Student: The target is NAD(P)H-quinone oxidoreductase subunit N from Picosynechococcus sp.: MALLTTGKSFIRTVEKSGAVAVYAPLEGGFEGRYVRRLRCSGYSVVNLTARGLGDVAAYLTQYHGIRPPHLGKKDIAGSGAAVGLRYYVPGIASYQLENLPQKSKGIILWIIEGFVLSRQEQEYLVSLTQDNPQIKVVVEMGGDRQFSFKPLADLLV

The starting design is an 84-residue minibinder: GLYRIRIKAYSRRFFDDPDPQPPLFVTELVVNVDSRAEALQVIREVAEELRERFRGFAYVFELTLLDENGNPVGPTIEVDPDDN

The predicted pose of the binder on its target:
């Protein structure tokens, strides 16, 4: 029952700070409750892992060029832009924002395995939410004996 | 004729989740080639480019070749860049 009381505070912190670090018991289960609560509050939740994100800025917000096939000499522009000799795929956050349901408040990037993120990547995530109010970030930083959370920016001091 | 290659990207971490996760993104490339055989070659080359470009990333892609009416031409191709 304490988790239900903490859930109201968690939502408020996500909305106020934009980016939140979470510590939770390794037994799991807490993420399902809080993800559900975020969805009920009007957010679209995108589940990601920090492991294998590559360059976080490029992966989340930039288009990635794909070299055209050598047989694509007659290629016509795709649903994304064809620029020179490349085709582009969208960044994850950019795609999700463009495809938000009509009544959505925004997206939550729920990132597990956040312990692999560098300080620079954490700084980027904070700035992403500041520059884009419809993007919120929750990072699972690791295990703890009890569920706790704080603004991600508090880790950067 | 005109073909489309639909590319769906999924998180490798959640790809085999019993509850299917939606794609991280979906995009389409339009391809104008002289034959179906050329279109089938193009989708294989796109698959190889995705494999090379996203090595080390946590994506799995599903590629589907579509004819001009949006009907699949052949099976959906799964591309996991880490399955070298």

Where do they meet?

Tutor: The binder's second strand lies across a largely hydrophobic patch formed by target Leu48, Val89, Pro90, Ile92 and Tyr95. Its helix meets the target loop around Gly65 to Leu71, and its loops reach target Asn47, Tyr59 and Ile112. All structures and outcomes here come from computation, and none is measured.

Student: What happens with Val26→Phe/Gly56→Leu in the binder?

Tutor: Val26 rests against target Tyr95, while Gly56 grazes target Gly52. This variant is predicted to bind worse than the start, which remains our baseline, the best design so far. No reliable pose emerges. Added bulk may crowd the interface, but neither mutation can be singled out.

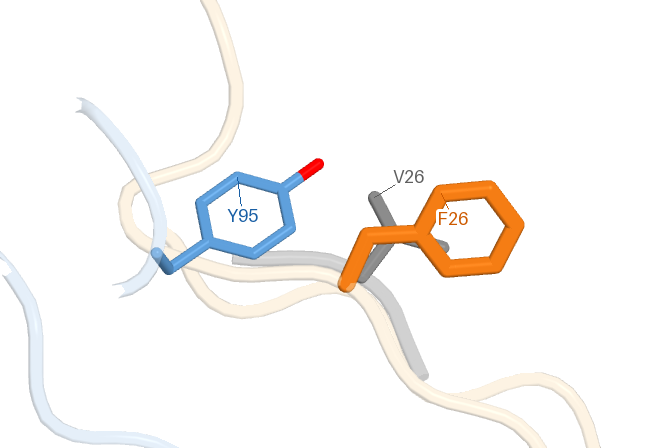
Val26→Phe beside target Tyr95, with the old side chain gray, the new one orange and target residues blue. These views use one predicted model apiece and draw its polar contacts as dashes; the text follows the consensus of the predictions, so the two can differ.

Student: And Phe14→Thr/Val26→Met?

Tutor: Phe14 nestles against target Asn47, Leu48 and Ile112, and Val26 against target Tyr95. The pair underperforms in silico, and its placement is uncertain. Small, polar threonine may cover that patch poorly, though methionine could also be responsible.

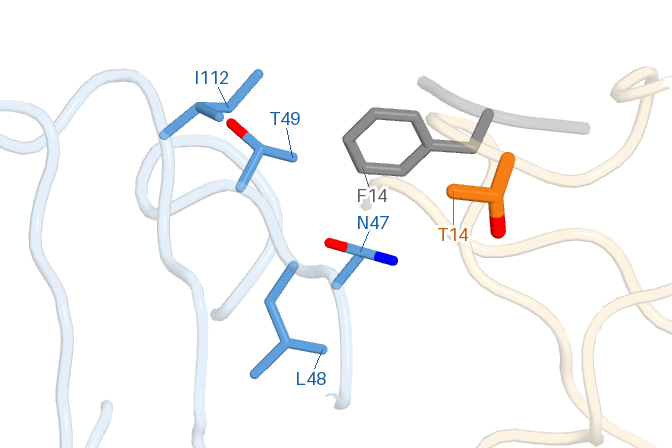
Phe14→Thr with target Asn47, Leu48, Thr49 and Ile112.

Student: What does Tyr59→Phe do?

Tutor: The binder's Tyr59 touches the target's Tyr59 and Ile92. Predicted binding is about the same, so the baseline stays. Phenylalanine keeps target Ile92 and trades target Tyr59 for Leu53, suggesting that the hydroxyl is dispensable here.

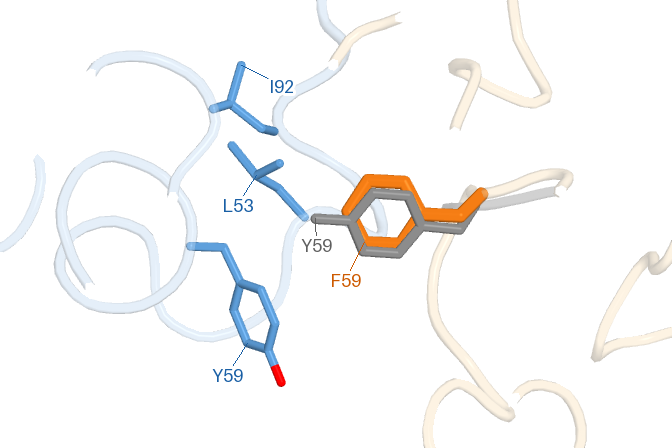
Binder Tyr59→Phe with target Leu53, Tyr59 and Ile92.

Student: How about Thr27→Asn?

Tutor: Thr27 sits against target Pro90. By the model, the variant is less likely to bind. The binder shifts, and asparagine touches target Tyr87 and hydrogen-bonds to the backbone of target Tyr88. That bond may not repay the loss of threonine's fit against the proline.

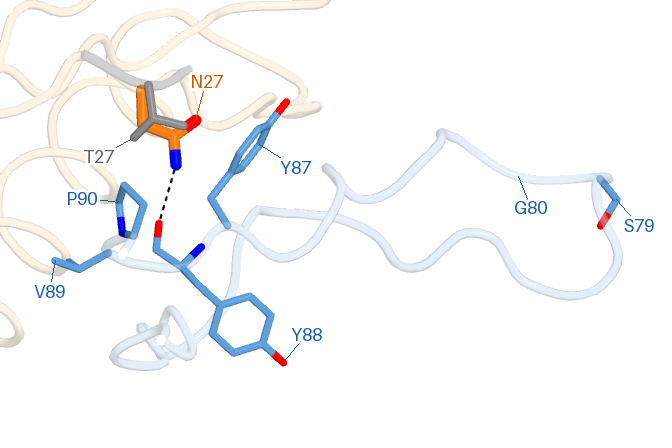
Thr27→Asn with target Tyr87, Tyr88, Val89 and Pro90.

Student: What about Pro23→Phe/Phe57→Asn?

Tutor: Pro23 only brushes target Gln96, while Phe57 lies on target Gly54 and Tyr59. This pair is predicted to bind worse and has no dependable pose. Losing either proline's rigidity or the ring at 57 might matter.

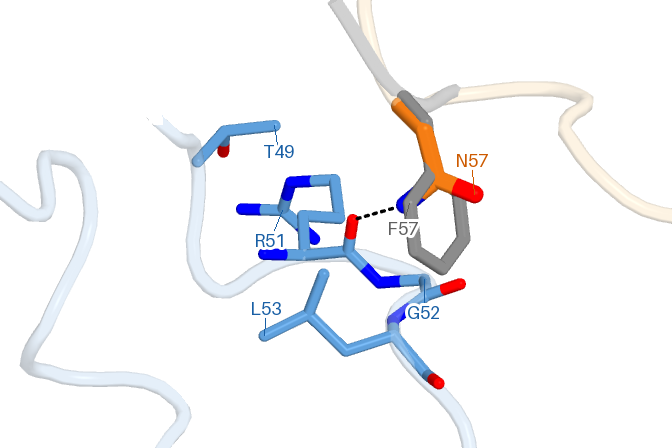
Phe57→Asn near target Thr49, Arg51, Gly52 and Leu53, with the old binder laid onto the new pose.

Student: What comes of Val26→Glu?

Tutor: Valine's partner is again target Tyr95. The variant underperforms in silico. Glutamate still touches that ring, but the binder moves, separating its Arg13 from target Thr49 and its Leu24 from target Leu48. Those losses may be the cost.

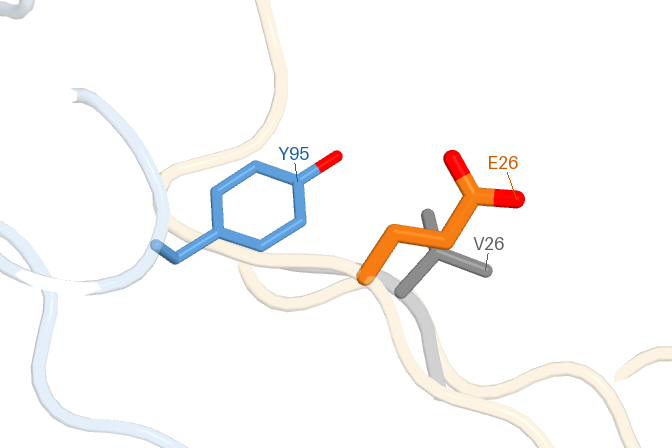
Val26→Glu beside target Tyr95.

Student: And Leu24→Ile/Gly56→Ser?

Tutor: Leu24 fits against target Leu48 and Ile92, and its backbone hydrogen-bonds to target Gln96. Gly56 skims target Gly52. The model makes this variant less likely to bind. Both new residues keep those contacts, so the cause is unclear, although packing is lost elsewhere, including binder Leu50 on target Ile66.

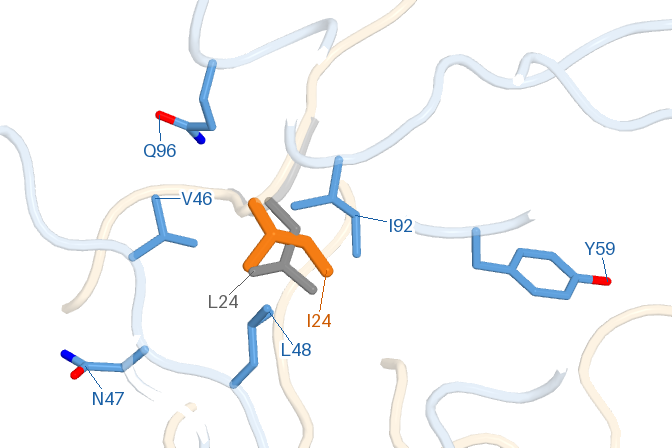
Leu24→Ile with target Leu48, Ile92 and Gln96.

Student: How does Leu29→Gln/Phe57→His fare?

Tutor: Leu29 leans on target Tyr87, and Phe57 on target Gly54 and Tyr59. It performs about level with the baseline in silico and is not kept. Glutamine retains its partner, while histidine hydrogen-bonds to target Tyr59 and the backbone of target Gly52. The pose shifts, and lost packing, as on target Leu48, may offset these bonds.

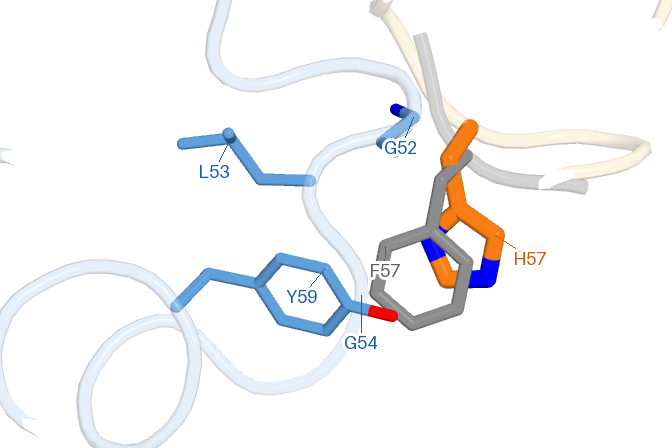
Phe57→His with target Gly52, Leu53, Gly54 and Tyr59.

Student: What about Glu45→Tyr/Ala58→Gln?

Tutor: Glu45 lies along target Pro69 and Leu71. Ala58 touches target Gly52, and their backbones share a hydrogen bond. Predicted binding hardly changes, so the start is still the baseline. In a shifted pose, tyrosine keeps both partners and glutamine has no lasting one. New bonds from the second strand to the target backbone may compensate.

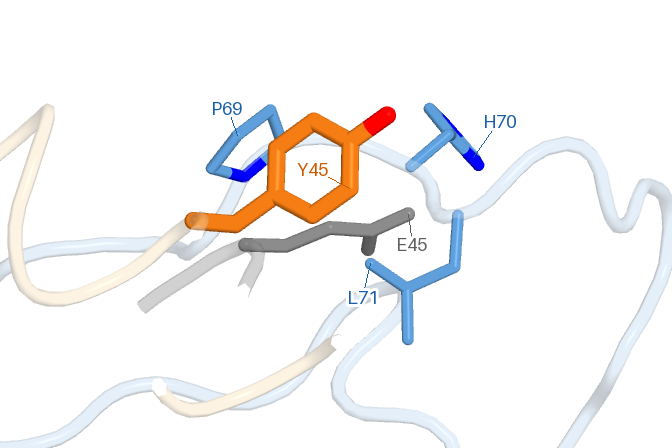
Glu45→Tyr with target Pro69, His70 and Leu71.

Student: And Glu45→Asp?

Tutor: This shortens the same side chain on target Pro69 and Leu71. The variant is predicted to bind better and becomes the baseline. Aspartate itself makes no steady contact, but the binder resettles: its Val30 reaches target Ile76, its Val31 meets target Leu71, and its Asn32 forms a backbone hydrogen bond with that leucine. The shorter side chain may allow this fit, even though binder Ala58 releases target Gly52.

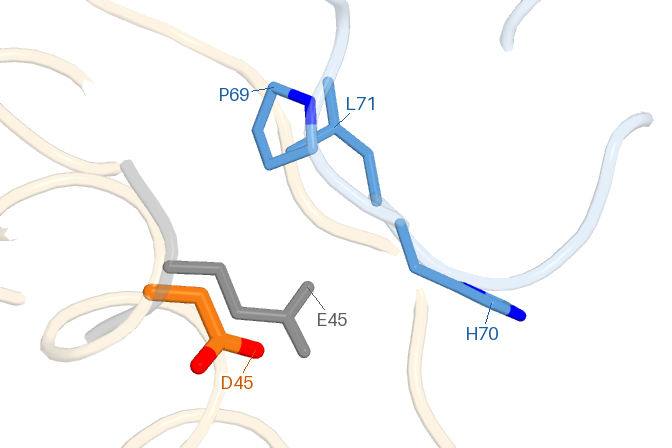
Glu45→Asp with target Pro69, His70 and Leu71.

Student: With Asp45 in place, what does Phe25→Leu/Asn32→Met do?

Tutor: Phe25 covers target Val89, Pro90 and Tyr95. Asn32 makes backbone hydrogen bonds with target Leu71 and Lys73, and touches target Lys73 and Ile76. The pair outperforms the baseline in silico, so both are carried forward. Leucine keeps all three partners, perhaps fitting them more comfortably than a rigid ring, while methionine merely grazes target Leu71.

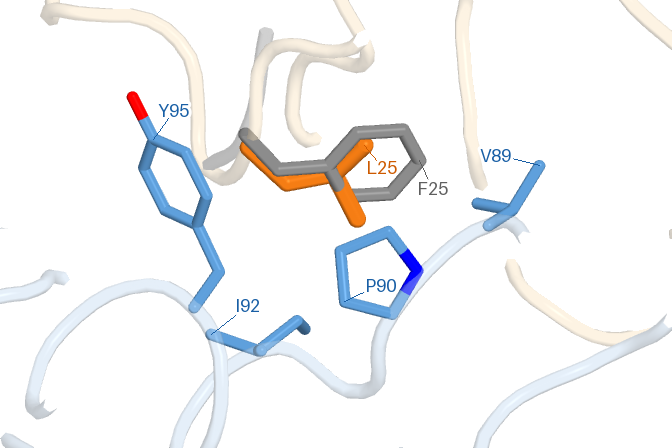
Phe25→Leu with target Val89, Pro90, Ile92 and Tyr95.

Student: What happens with Leu24→Trp?

Tutor: Leu24 still sits against target Leu48 and Ile92, its backbone bonded to target Gln96. The variant is predicted to bind far worse, and the model cannot place it reliably. Tryptophan is probably too large for this spot.

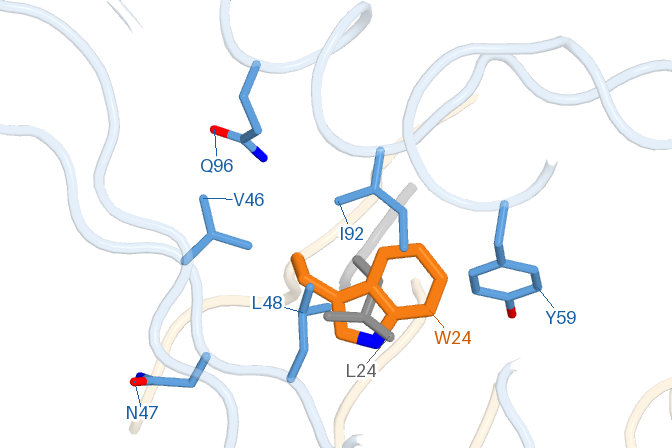
Leu24→Trp with target Leu48, Tyr59, Ile92 and Gln96.

Student: And Met32→Asn?

Tutor: Met32 has just that glancing contact with target Leu71. By the model, the reversal is about as likely to bind, so methionine stays. Asparagine regains the backbone bond to target Leu71 and adds a hydrogen bond to target Asp75. Since either residue serves, the earlier gain probably comes from Leu25.

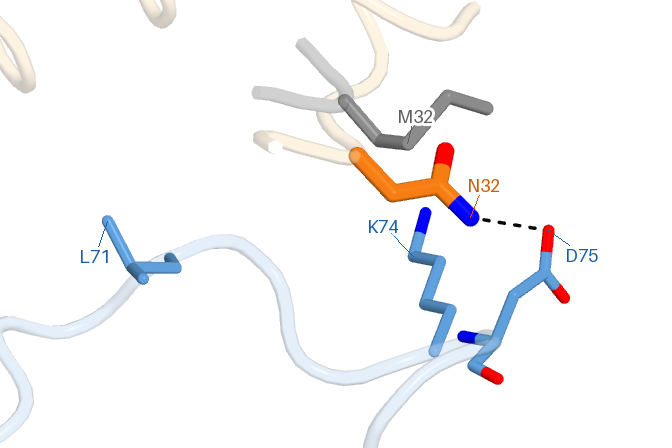
Met32→Asn with target Leu71, Lys74 and Asp75.

Student: What about Val26→Glu/Leu29→Phe/Arg53→Leu/Phe57→Ser?

Tutor: In this baseline, Val26 touches target Tyr95, and Leu29 touches target Leu71 and Tyr87. Arg53 hydrogen-bonds to the backbone of target Gly65, and Phe57 lies on target Ala58, Tyr59 and His64. The variant is more likely to bind, by the model, and becomes the baseline.

The pose shifts. Phe29 now meets target Arg67, Leu71 and Tyr88, and Leu53 meets target Gly65 and Tyr88. Glu26 keeps target Tyr95, and Ser57 keeps target Tyr59. Binder Ile7 also reaches target Tyr88, so a hydrophobic cluster around that ring may explain the gain, though no single mutation can be credited. Glu26, unfavorable alone in the starting design, may be tolerated here or simply outweighed.

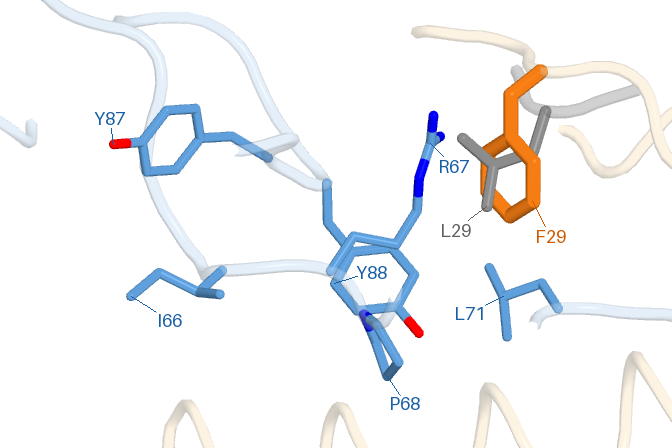
Leu29→Phe with target Arg67, Leu71, Tyr87 and Tyr88.

Student: How does Gln21→Glu fare?

Tutor: Gln21 hydrogen-bonds to target Asn47. The variant underperforms by a wide margin in silico and is dropped. Glutamate still bonds to that asparagine, but the binder shifts, losing contacts from its Ile7 to target Tyr88, its Pro23 to target Gln96 and its Thr27 to target Val89. The added charge may favor a poorer overall arrangement.

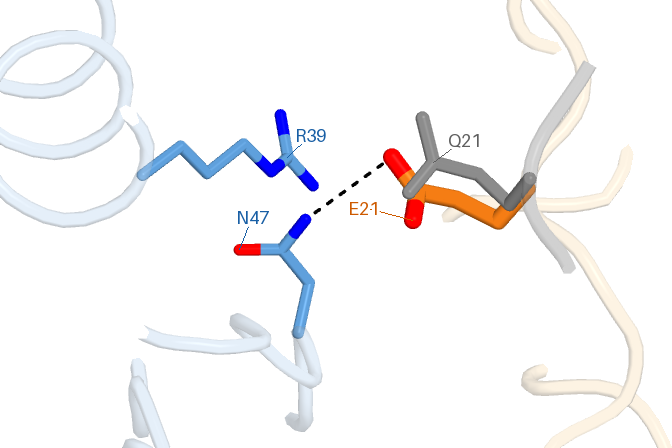
Gln21→Glu with target Arg39 and Asn47.

Student: Which design is best overall?

Tutor: The one carrying Phe25→Leu/Val26→Glu/Leu29→Phe/Asn32→Met/Glu45→Asp/Arg53→Leu/Phe57→Ser. It is predicted to bind far better than the start, with a confidently modelled interface.

Its sequence is: GLYRIRIKAYSRRFFDDPDPQPPLLETEFVVMVDSRAEALQVIRDVAEELRELFRGSAYVFELTLLDENGNPVGPTIEVDPDDN

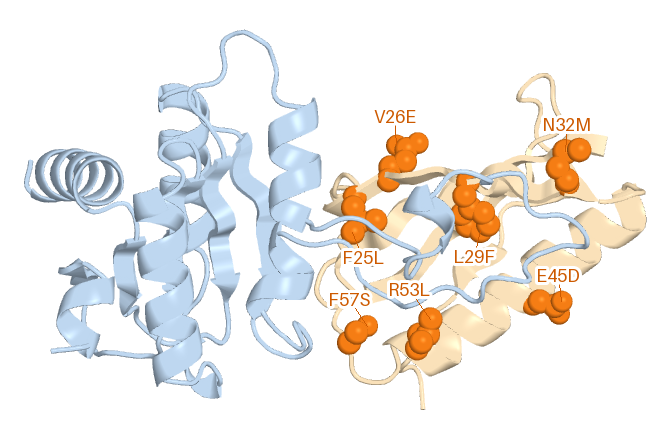
The whole final complex, with the target pale blue, the binder pale orange and side chains that differ from the start as orange spheres.

Student: So what does this target want from a binder?

Tutor: The predictions favor a strand with medium-sized hydrophobic side chains: Leu24 on target Leu48 and Ile92, and Leu25 on target Val89, Pro90 and Tyr95, with Thr27 alongside. They also favor nonpolar residues around target Tyr88, where binder Ile7, Phe29, Val46, Leu50 and Leu53 gather, and a short aspartate at 45. In its loops, the best design keeps aromatic Phe14 by target Ile112 and neutral Gln21 by target Asn47. Binder position 32 accepts methionine or asparagine, and 59 accepts tyrosine or phenylalanine, at least in the starting design.

The predictions argue most strongly against tryptophan at 24 and glutamate at 21, and also against asparagine at 27. Extra hydrogen bonds alone do not reliably help, so judge each mutation by how the whole binder settles onto the target.